Designing a minibinder against an IS110-like transposase domain

The chemical problem at this site is to cover exposed hydrophobic side chains while accommodating the acidic residues and backbone polar groups right beside them. Much of the surface is loop, with a short stretch of helix alongside. The target is a transposase IS110-like N-terminal domain-containing protein from Hyphomicrobiales, possibly just one domain of it, and the binder is a 66-residue helical miniprotein. All structures and binding outcomes here come from computed predictions, not measurements.

Target sequence: MDYYAGIDVSLELSSVCVIDATGQIVREAKVASEPEALIAFLTELELPLTRIGLEAGPLSQWLYAGLAKAGYDVVLLETRHVKAALSAMIVKTDRRDARGIAHLLRMGWLRGDNQGEIQRQSG

Starting binder: SYAALLAELKRLFQELMEAVTDPRRFERVERQVLRAIARVPPRKRGSYYENLAFYRERYEEWLRRQ

Co-folded model of the target and the binder:
């Protein structure tokens, strides 16, 4: 089964939401905004993460680089693109929180590249 | 207050990120970031130094490509 993680980054703590392919939340947590802390949390889940998304911000490129180096399929999402993609979803959410990001990934609305740019995937 | 310090540090890291292609701005903002980190409780400073180092490496990489 596919799993998706959305990460809402703040300076000290990041909110993490993990959902399954049906949209059920399987874990939510606040994790220190550090690559090692995020990796430890994700590893402890023992889940096959299909994709991780985090919203761009002043710590996000550093966190993205650490997660990518650890082997996760991670995308860095630009705020305006997240908002636009959420507005286009059939199941509307206009929040820029970890849950919204996880659902965007699950529904295939967003794809990043390895440099952290937002890319869009058609339906 | 500590909340005000974190808000300032967030603003400074945002400026640092935007400055990775602007040498004068990057070096000025980097000094401001270092001063702000020195005001953070010691246990959290390491993480902020690591983020600063990440942006410095991005800046140095950009310089090498000019």
């Amino acid at each position: 089964m596919d799993y998706y993680a959305g990460i809402d980054v703040s300076l000290e703590l990041s909110s993490v939401c993990v959902i399954d392919a049906t949209g059920q939340i399987v874990r939510e947590a606040k994790v220190a905004s550090e690559p090692e802390a995020l990796i430890a949390f994700l590893t402890e889940l023992e889940l096959p993460l299909t994709r991780i998304g985090l919203e761009a911000g002043p710590l996000s490129q550093w966190l993205y680089a650490g997660l990518a180096k650890a082997g996760y399929d991670v995308v860095l999402l630009e705020t305006r693109h997240v908002k636009a993609a959420l507005s286009a979803m059939i199941v509307k959410t206009d929040r820029r929180d970890a849950r919204g990001i996880a659902h965007l990934l699950r529904m295939g609305w967003l794809r990043g590249d390895n440099q952290g740019e937002i890319q869009r995937q058609s339906g | 207050s500590y909340a005000a310090l974190l808000a300032e540090l967030k603003r400074l890291f945002q400026e640092l990120m935007e400055a990775v292609t602007d040498p004068r701005r990057f070096e000025r903002v980097e000094r401001q970031v270092l001063r702000a980190i020195a005001r953070v409780p010691p246990r959290k400073r390491g993480s902020y130094y690591e983020n600063l180092a990440f942006y410095r490496e991005r800046y140095e990489e950009w310089l090498r490509r000019q």

In the starting model, binder helix 1 presents Y2, L6 and L9 to the target loop carrying L11 and E12, and F13 to target P58. Binder helix 3 contributes S47, Y48, E50, N51, F54 and Y55, which between them reach target L11, E34, P58, L59 and the helical residues Q61, W62 and A65. Each round mutates the best design so far and is compared with it.

Round 1. F54W is expected to be a much weaker binder. Binder F54, on helix 3, lies against target Q61, W62 and A65, and with tryptophan there the complex has no reliable predicted pose. The side chain is still aromatic, so the likely problem is that the larger indole does not fit where a phenyl ring does. F54 stays.

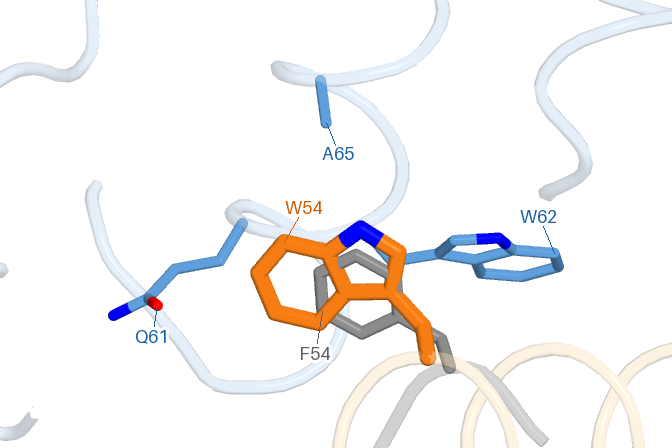
F54W beside target Q61, W62 and A65, with the old side chain gray, the new one orange and target residues blue. Only one of the repeated predictions is pictured each time, with dashes for its possible hydrogen bonds; a bond that most other predictions lack is treated as absent in the text.

Round 2. With E50V, predicted affinity falls. The binder's helix 3 glutamate rests against target W62, while the valine variant cannot be placed with confidence. A hydrophobic residue might seem a natural partner for tryptophan, but valine branches right next to the backbone, which may put bulk in an awkward place. The mutation is dropped.

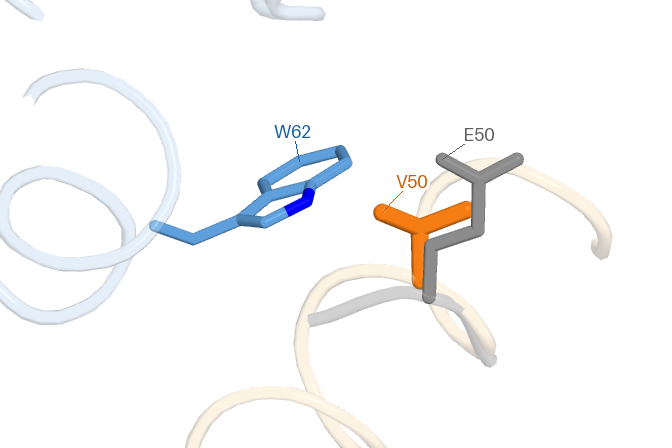
E50V near target W62, with the variant laid onto the earlier design's pose.

Round 3. Y2F is inferior by the score. At the start of binder helix 1, Y2 both leans on target E12 and hydrogen bonds to it. Phenylalanine keeps the ring but removes the hydroxyl, and the binding mode becomes uncertain. That suggests the polar bond to the carboxylate is useful, and the tyrosine is retained.

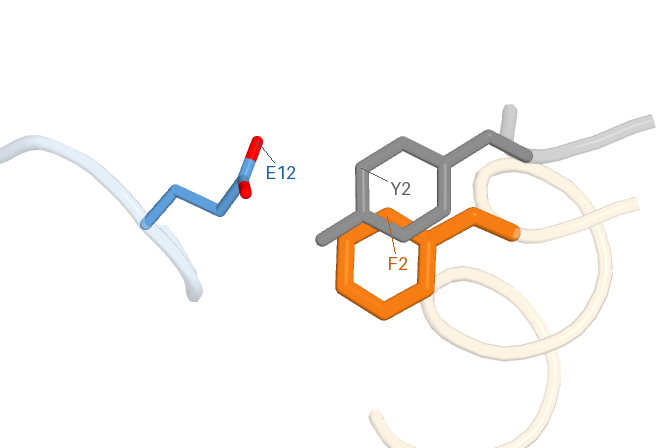
Y2F next to target E12.

Round 4. L6N and R58M are made together, and predicted affinity decreases sharply. Binder L6 in helix 1 covers target L11 and E12, whereas binder R58 in helix 3 only grazes target Q61. The double mutant has no dependable pose. Putting a polar amide against a leucine is the more obvious suspect, but this round cannot separate the two mutations, and neither is kept.

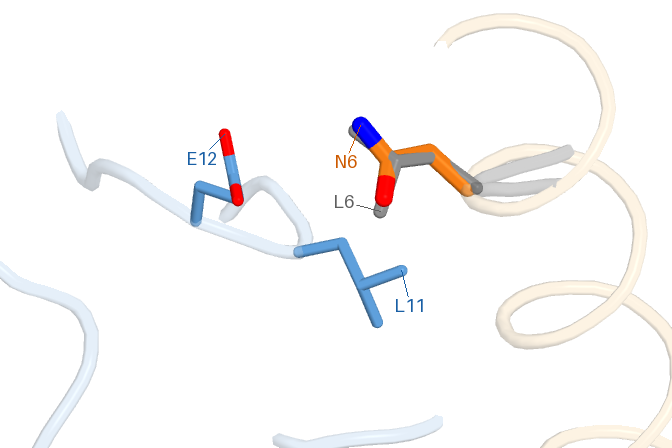
L6N by target L11 and E12, with the variant superimposed on the earlier design's pose.

Round 5. E50F is expected to hurt a great deal. An aromatic ring in place of the binder's glutamate could in principle stack on target W62, yet no convincing complex emerges. Taken with the valine result, this suggests that helix 3 has little room for rigid hydrophobic bulk at this spot. The mutation is discarded.

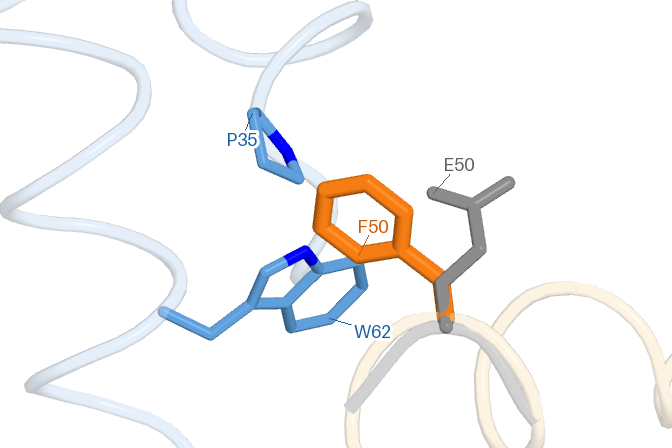
E50F near target P35 and W62, shown on the earlier design's pose.

Round 6. The pair L9F and F13I is far inferior by the score. In binder helix 1, L9 touches target L11 and F13 sits on target P58, and after the swap the model cannot settle on a docking. One side chain grows while the other shrinks and loses its ring, so overall hydrophobicity changes little but shape changes a lot. Either or both could be responsible, and both are reverted.

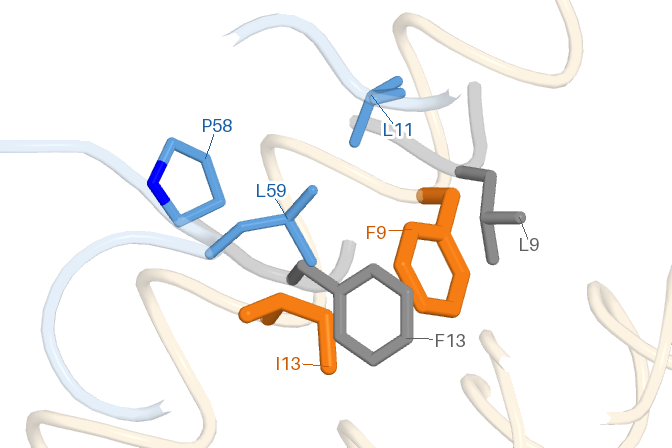
L9F and F13I with target L11, P58 and L59.

Round 7. L6A makes predicted affinity fall steeply. Alanine suits a helix well, but its methyl group is unlikely to span the distance that the binder's leucine covers to target L11 and E12. No trustworthy pose remains. Since this is a single mutation, it shows that losing L6 is enough for a large predicted penalty, so the leucine stays.

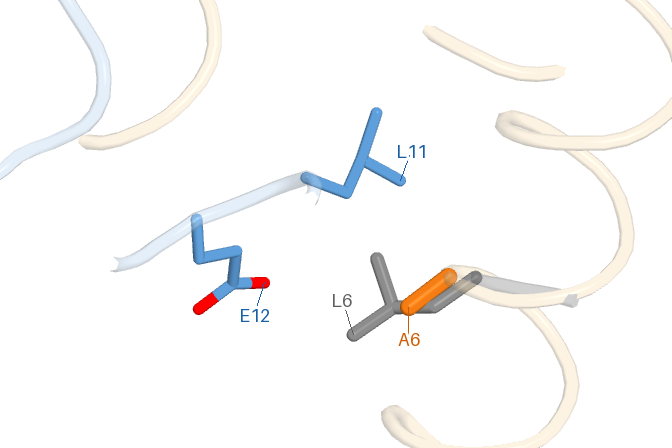
L6A facing target L11 and E12.

Round 8. K44E is expected to give a much weaker binder. Binder K44, at the start of helix 3, only brushes target E12 in the starting model, yet reversing its charge leaves the complex poorly defined. Electrostatics act beyond direct contact, and a new carboxylate near target E12 and E34 would plausibly be repelled. The lysine is kept.

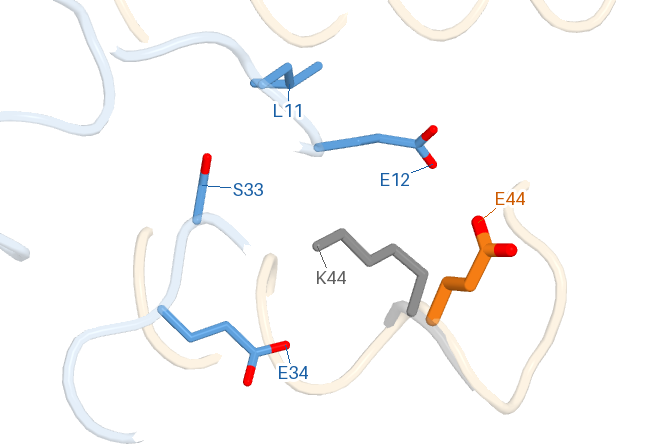
K44E near target L11, E12, S33 and E34, overlaid on the earlier design's pose.

Round 9. With L6I, predicted affinity drops a long way. Isoleucine has the same size as the binder's leucine and is similarly greasy, but the fit against target L11 and E12 gives way to an uncertain placement. Moving the branch closer to the backbone changes the side chain's outline and is less favorable in a helix, either of which could explain the result. L6 remains.

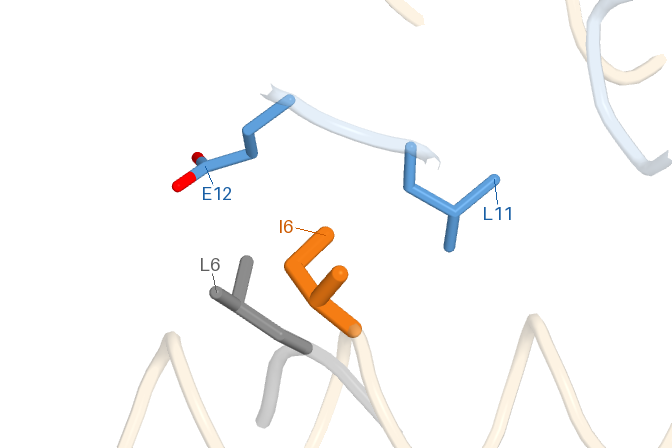
L6I alongside target L11 and E12.

Round 10. N51Q is expected to hurt. Binder N51, in the middle of helix 3, hydrogen bonds to the backbone of target P58 and nestles against L59 and W62. Glutamine offers the same amide one carbon farther out, and its pose is not reliably predicted. A backbone partner has little freedom to adjust, so the longer side chain probably overshoots. Asparagine is retained.

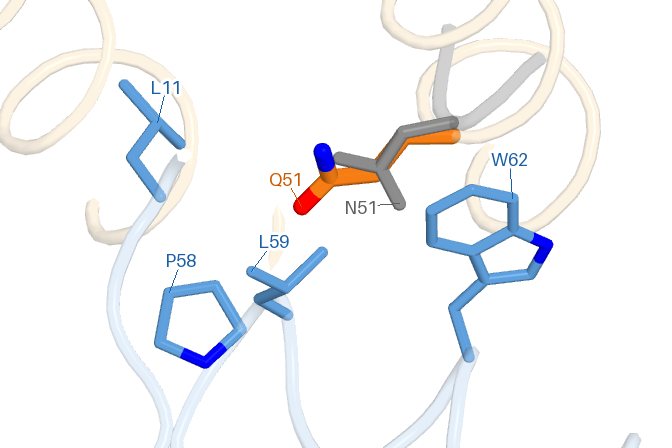
N51Q among target L11, P58, L59 and W62.

Round 11. F54A is much inferior by the score. Cutting the binder's ring back to a methyl removes most of the surface that met target Q61, W62 and A65, and the model loses confidence in the complex. Both a larger and a smaller residue have now fared badly here, which points to a patch sized for phenylalanine. The mutation is not carried forward.

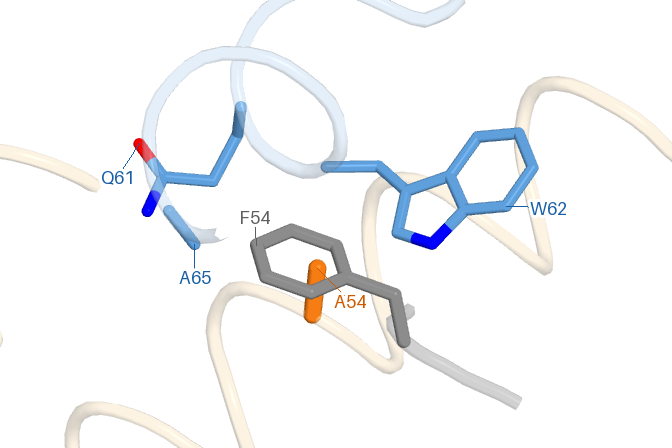
F54A opposite target Q61, W62 and A65.

Round 12. Predicted affinity decreases greatly with Y55L. Binder Y55 on helix 3 does two jobs, lying against target P58 and hydrogen bonding to its backbone. Leucine supplies neither the flat ring nor the hydroxyl, and no clear binding mode is found. This mutation cannot tell us which feature matters more. Y55 stays in place.

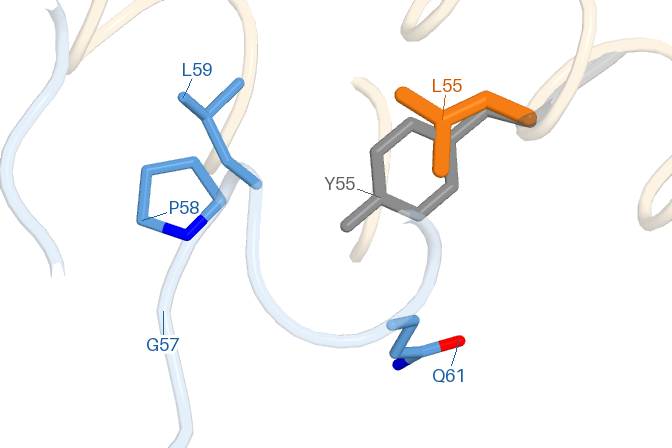
Y55L near target G57, P58, L59 and Q61, with the variant placed on the earlier design's pose.

Round 13. F13M is expected to be a weaker binder. The phenyl ring on binder helix 1 rests on target P58, and the methionine version lacks a well-defined pose. A flexible chain may be a poorer match than a rigid ring for this hydrophobic loop, which would also be consistent with the double mutant containing F13I. The starting sequence is still the best design so far.

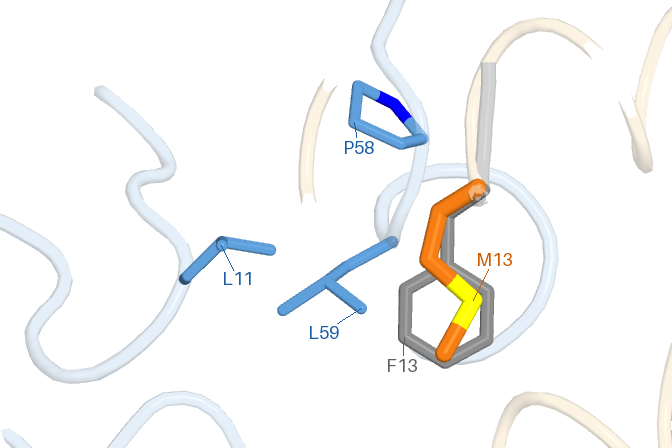
F13M beside target L11, P58 and L59.

Round 14. With R35A, predicted affinity rises. Position 35 is on binder helix 2, and neither arginine nor alanine makes a steady contact with the target, so the contacts do not explain the gain. An indirect effect on the binder's own helix or charge is possible. This variant becomes the best design so far.

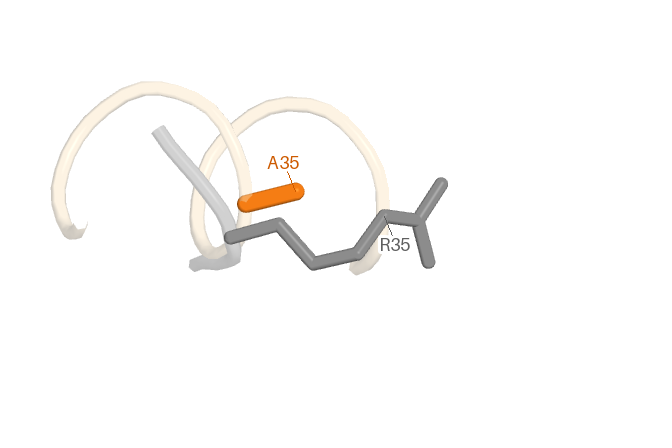
R35A on the binder, with no target residue close enough to be drawn.

Round 15. K10R and Y59H together are superior by the score. In binder helix 1, K10 touches target L11, and the arginine keeps that contact while also reaching target P58. Binder position 59, on helix 3, has no persistent target contact as either tyrosine or histidine. The arginine's extra reach is a plausible cause, but neither mutation is tested alone. Both are carried forward along with R35A.

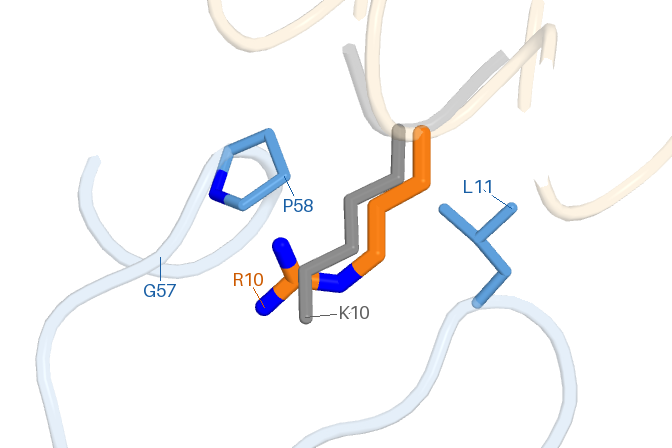
K10R with target L11, G57 and P58.

Round 16. F54W, now made on the updated design, again sends predicted affinity sharply down. The binder's phenylalanine still lies on target Q61, W62 and A65, and tryptophan again yields no credible docking. The mutations gained elsewhere do not appear to have made room for the larger ring, so F54 is kept.

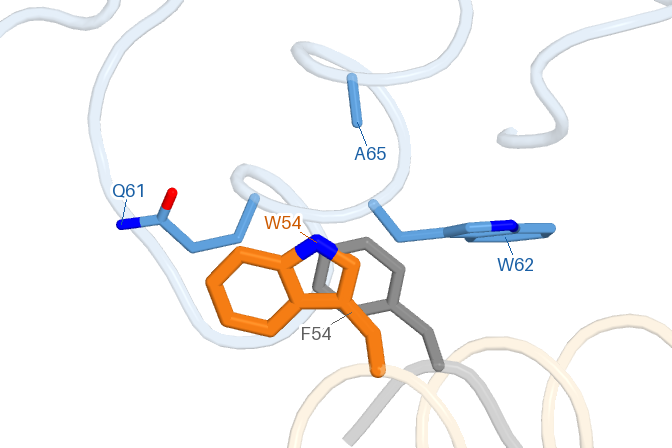
F54W in the updated design, beside target Q61, W62 and A65.

Round 17. L6F is expected to hurt badly. Replacing the binder leucine that covers target L11 and E12 with a broad ring leaves the pose unresolved. Smaller, differently branched and larger side chains have each done poorly here as single mutations, which suggests that the shape of leucine is what suits this loop. The best design so far is unchanged.

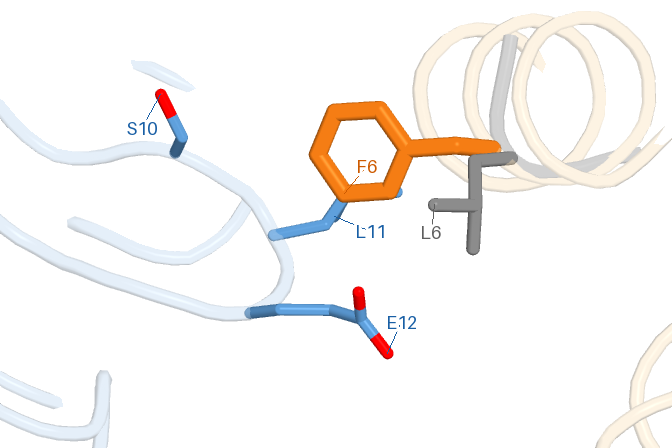
L6F near target S10, L11 and E12, drawn on the earlier design's pose.

Round 18. With E50G, predicted affinity increases greatly. The binder's glutamate lay against target W62, whereas glycine hardly reaches it, and the interface rearranges. Binder Q14 and M17 now meet target P58, and binder S47 gains a hydrogen bond to the backbone of target L11. In exchange, binder R10 and F13 come off P58, and binder L6 leaves E12. Glycine usually costs helix stability, but removing the side chain may let the binder seat better, an idea that also fits the poor results for valine and phenylalanine. Losing a negative charge near an acidic surface may contribute, although that was not enough in those two variants. The mutation is kept.

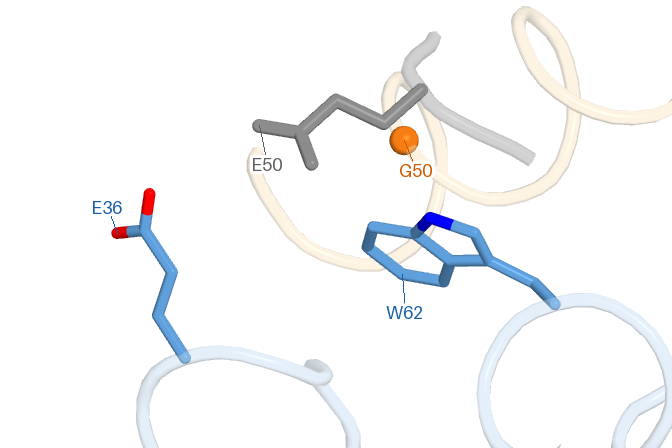
E50G near target E36 and W62.

The best design overall carries K10R, R35A, E50G and Y59H. It is expected to be a much stronger binder than the starting design, and its interface is modelled with confidence.

Final binder: SYAALLAELRRLFQELMEAVTDPRRFERVERQVLAAIARVPPRKRGSYYGNLAFYRERHEEWLRRQ

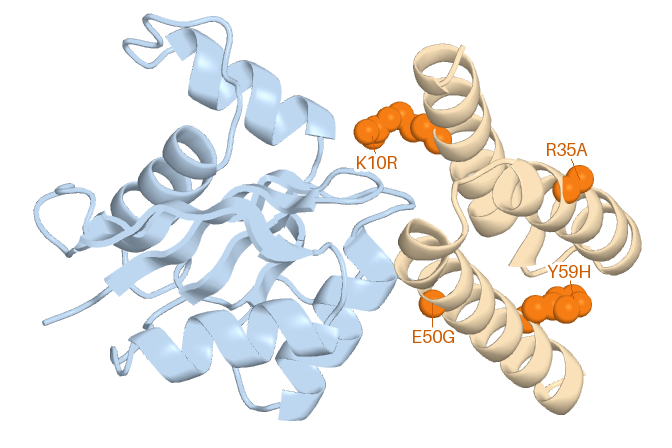
The whole final complex, with the target pale blue, the binder pale orange and side chains that differ from the start as orange spheres.

The predictions favor a binder that surrounds target L11 with closely fitted side chains, here L6, L9, R10 and Y48, with leucine preferred at position 6 over everything else tried. Target E12 is best met by hydrogen bond donors and positive charge. In the final model, binder Y2 and Y48 hydrogen bond to it and K44 forms a salt bridge, while binder S47 bonds to the backbone of target L11 and also engages E34.

At the other loop, the predictions favor a short amide at binder 51 and a tyrosine at 55, both bonding to the backbone of target P58. Binder Q14 and M17 help cover that proline, and F13 supplies a ring against target L59. The target's Q61, W62 and A65 patch is best served by phenylalanine at binder 54, with glycine at 50 leaving space beside W62. Away from the interface, alanine at binder 35 is favored for reasons the contacts do not reveal.

The models argue against an acid at binder 44, branched or aromatic bulk at 50, a longer amide at 51, a larger or much smaller residue at 54, and the loss of the tyrosine hydroxyl at 2 or the aromatic side chains at 13 and 55. Even substitutions that look conservative are predicted to be costly when they alter shape or reach at this site.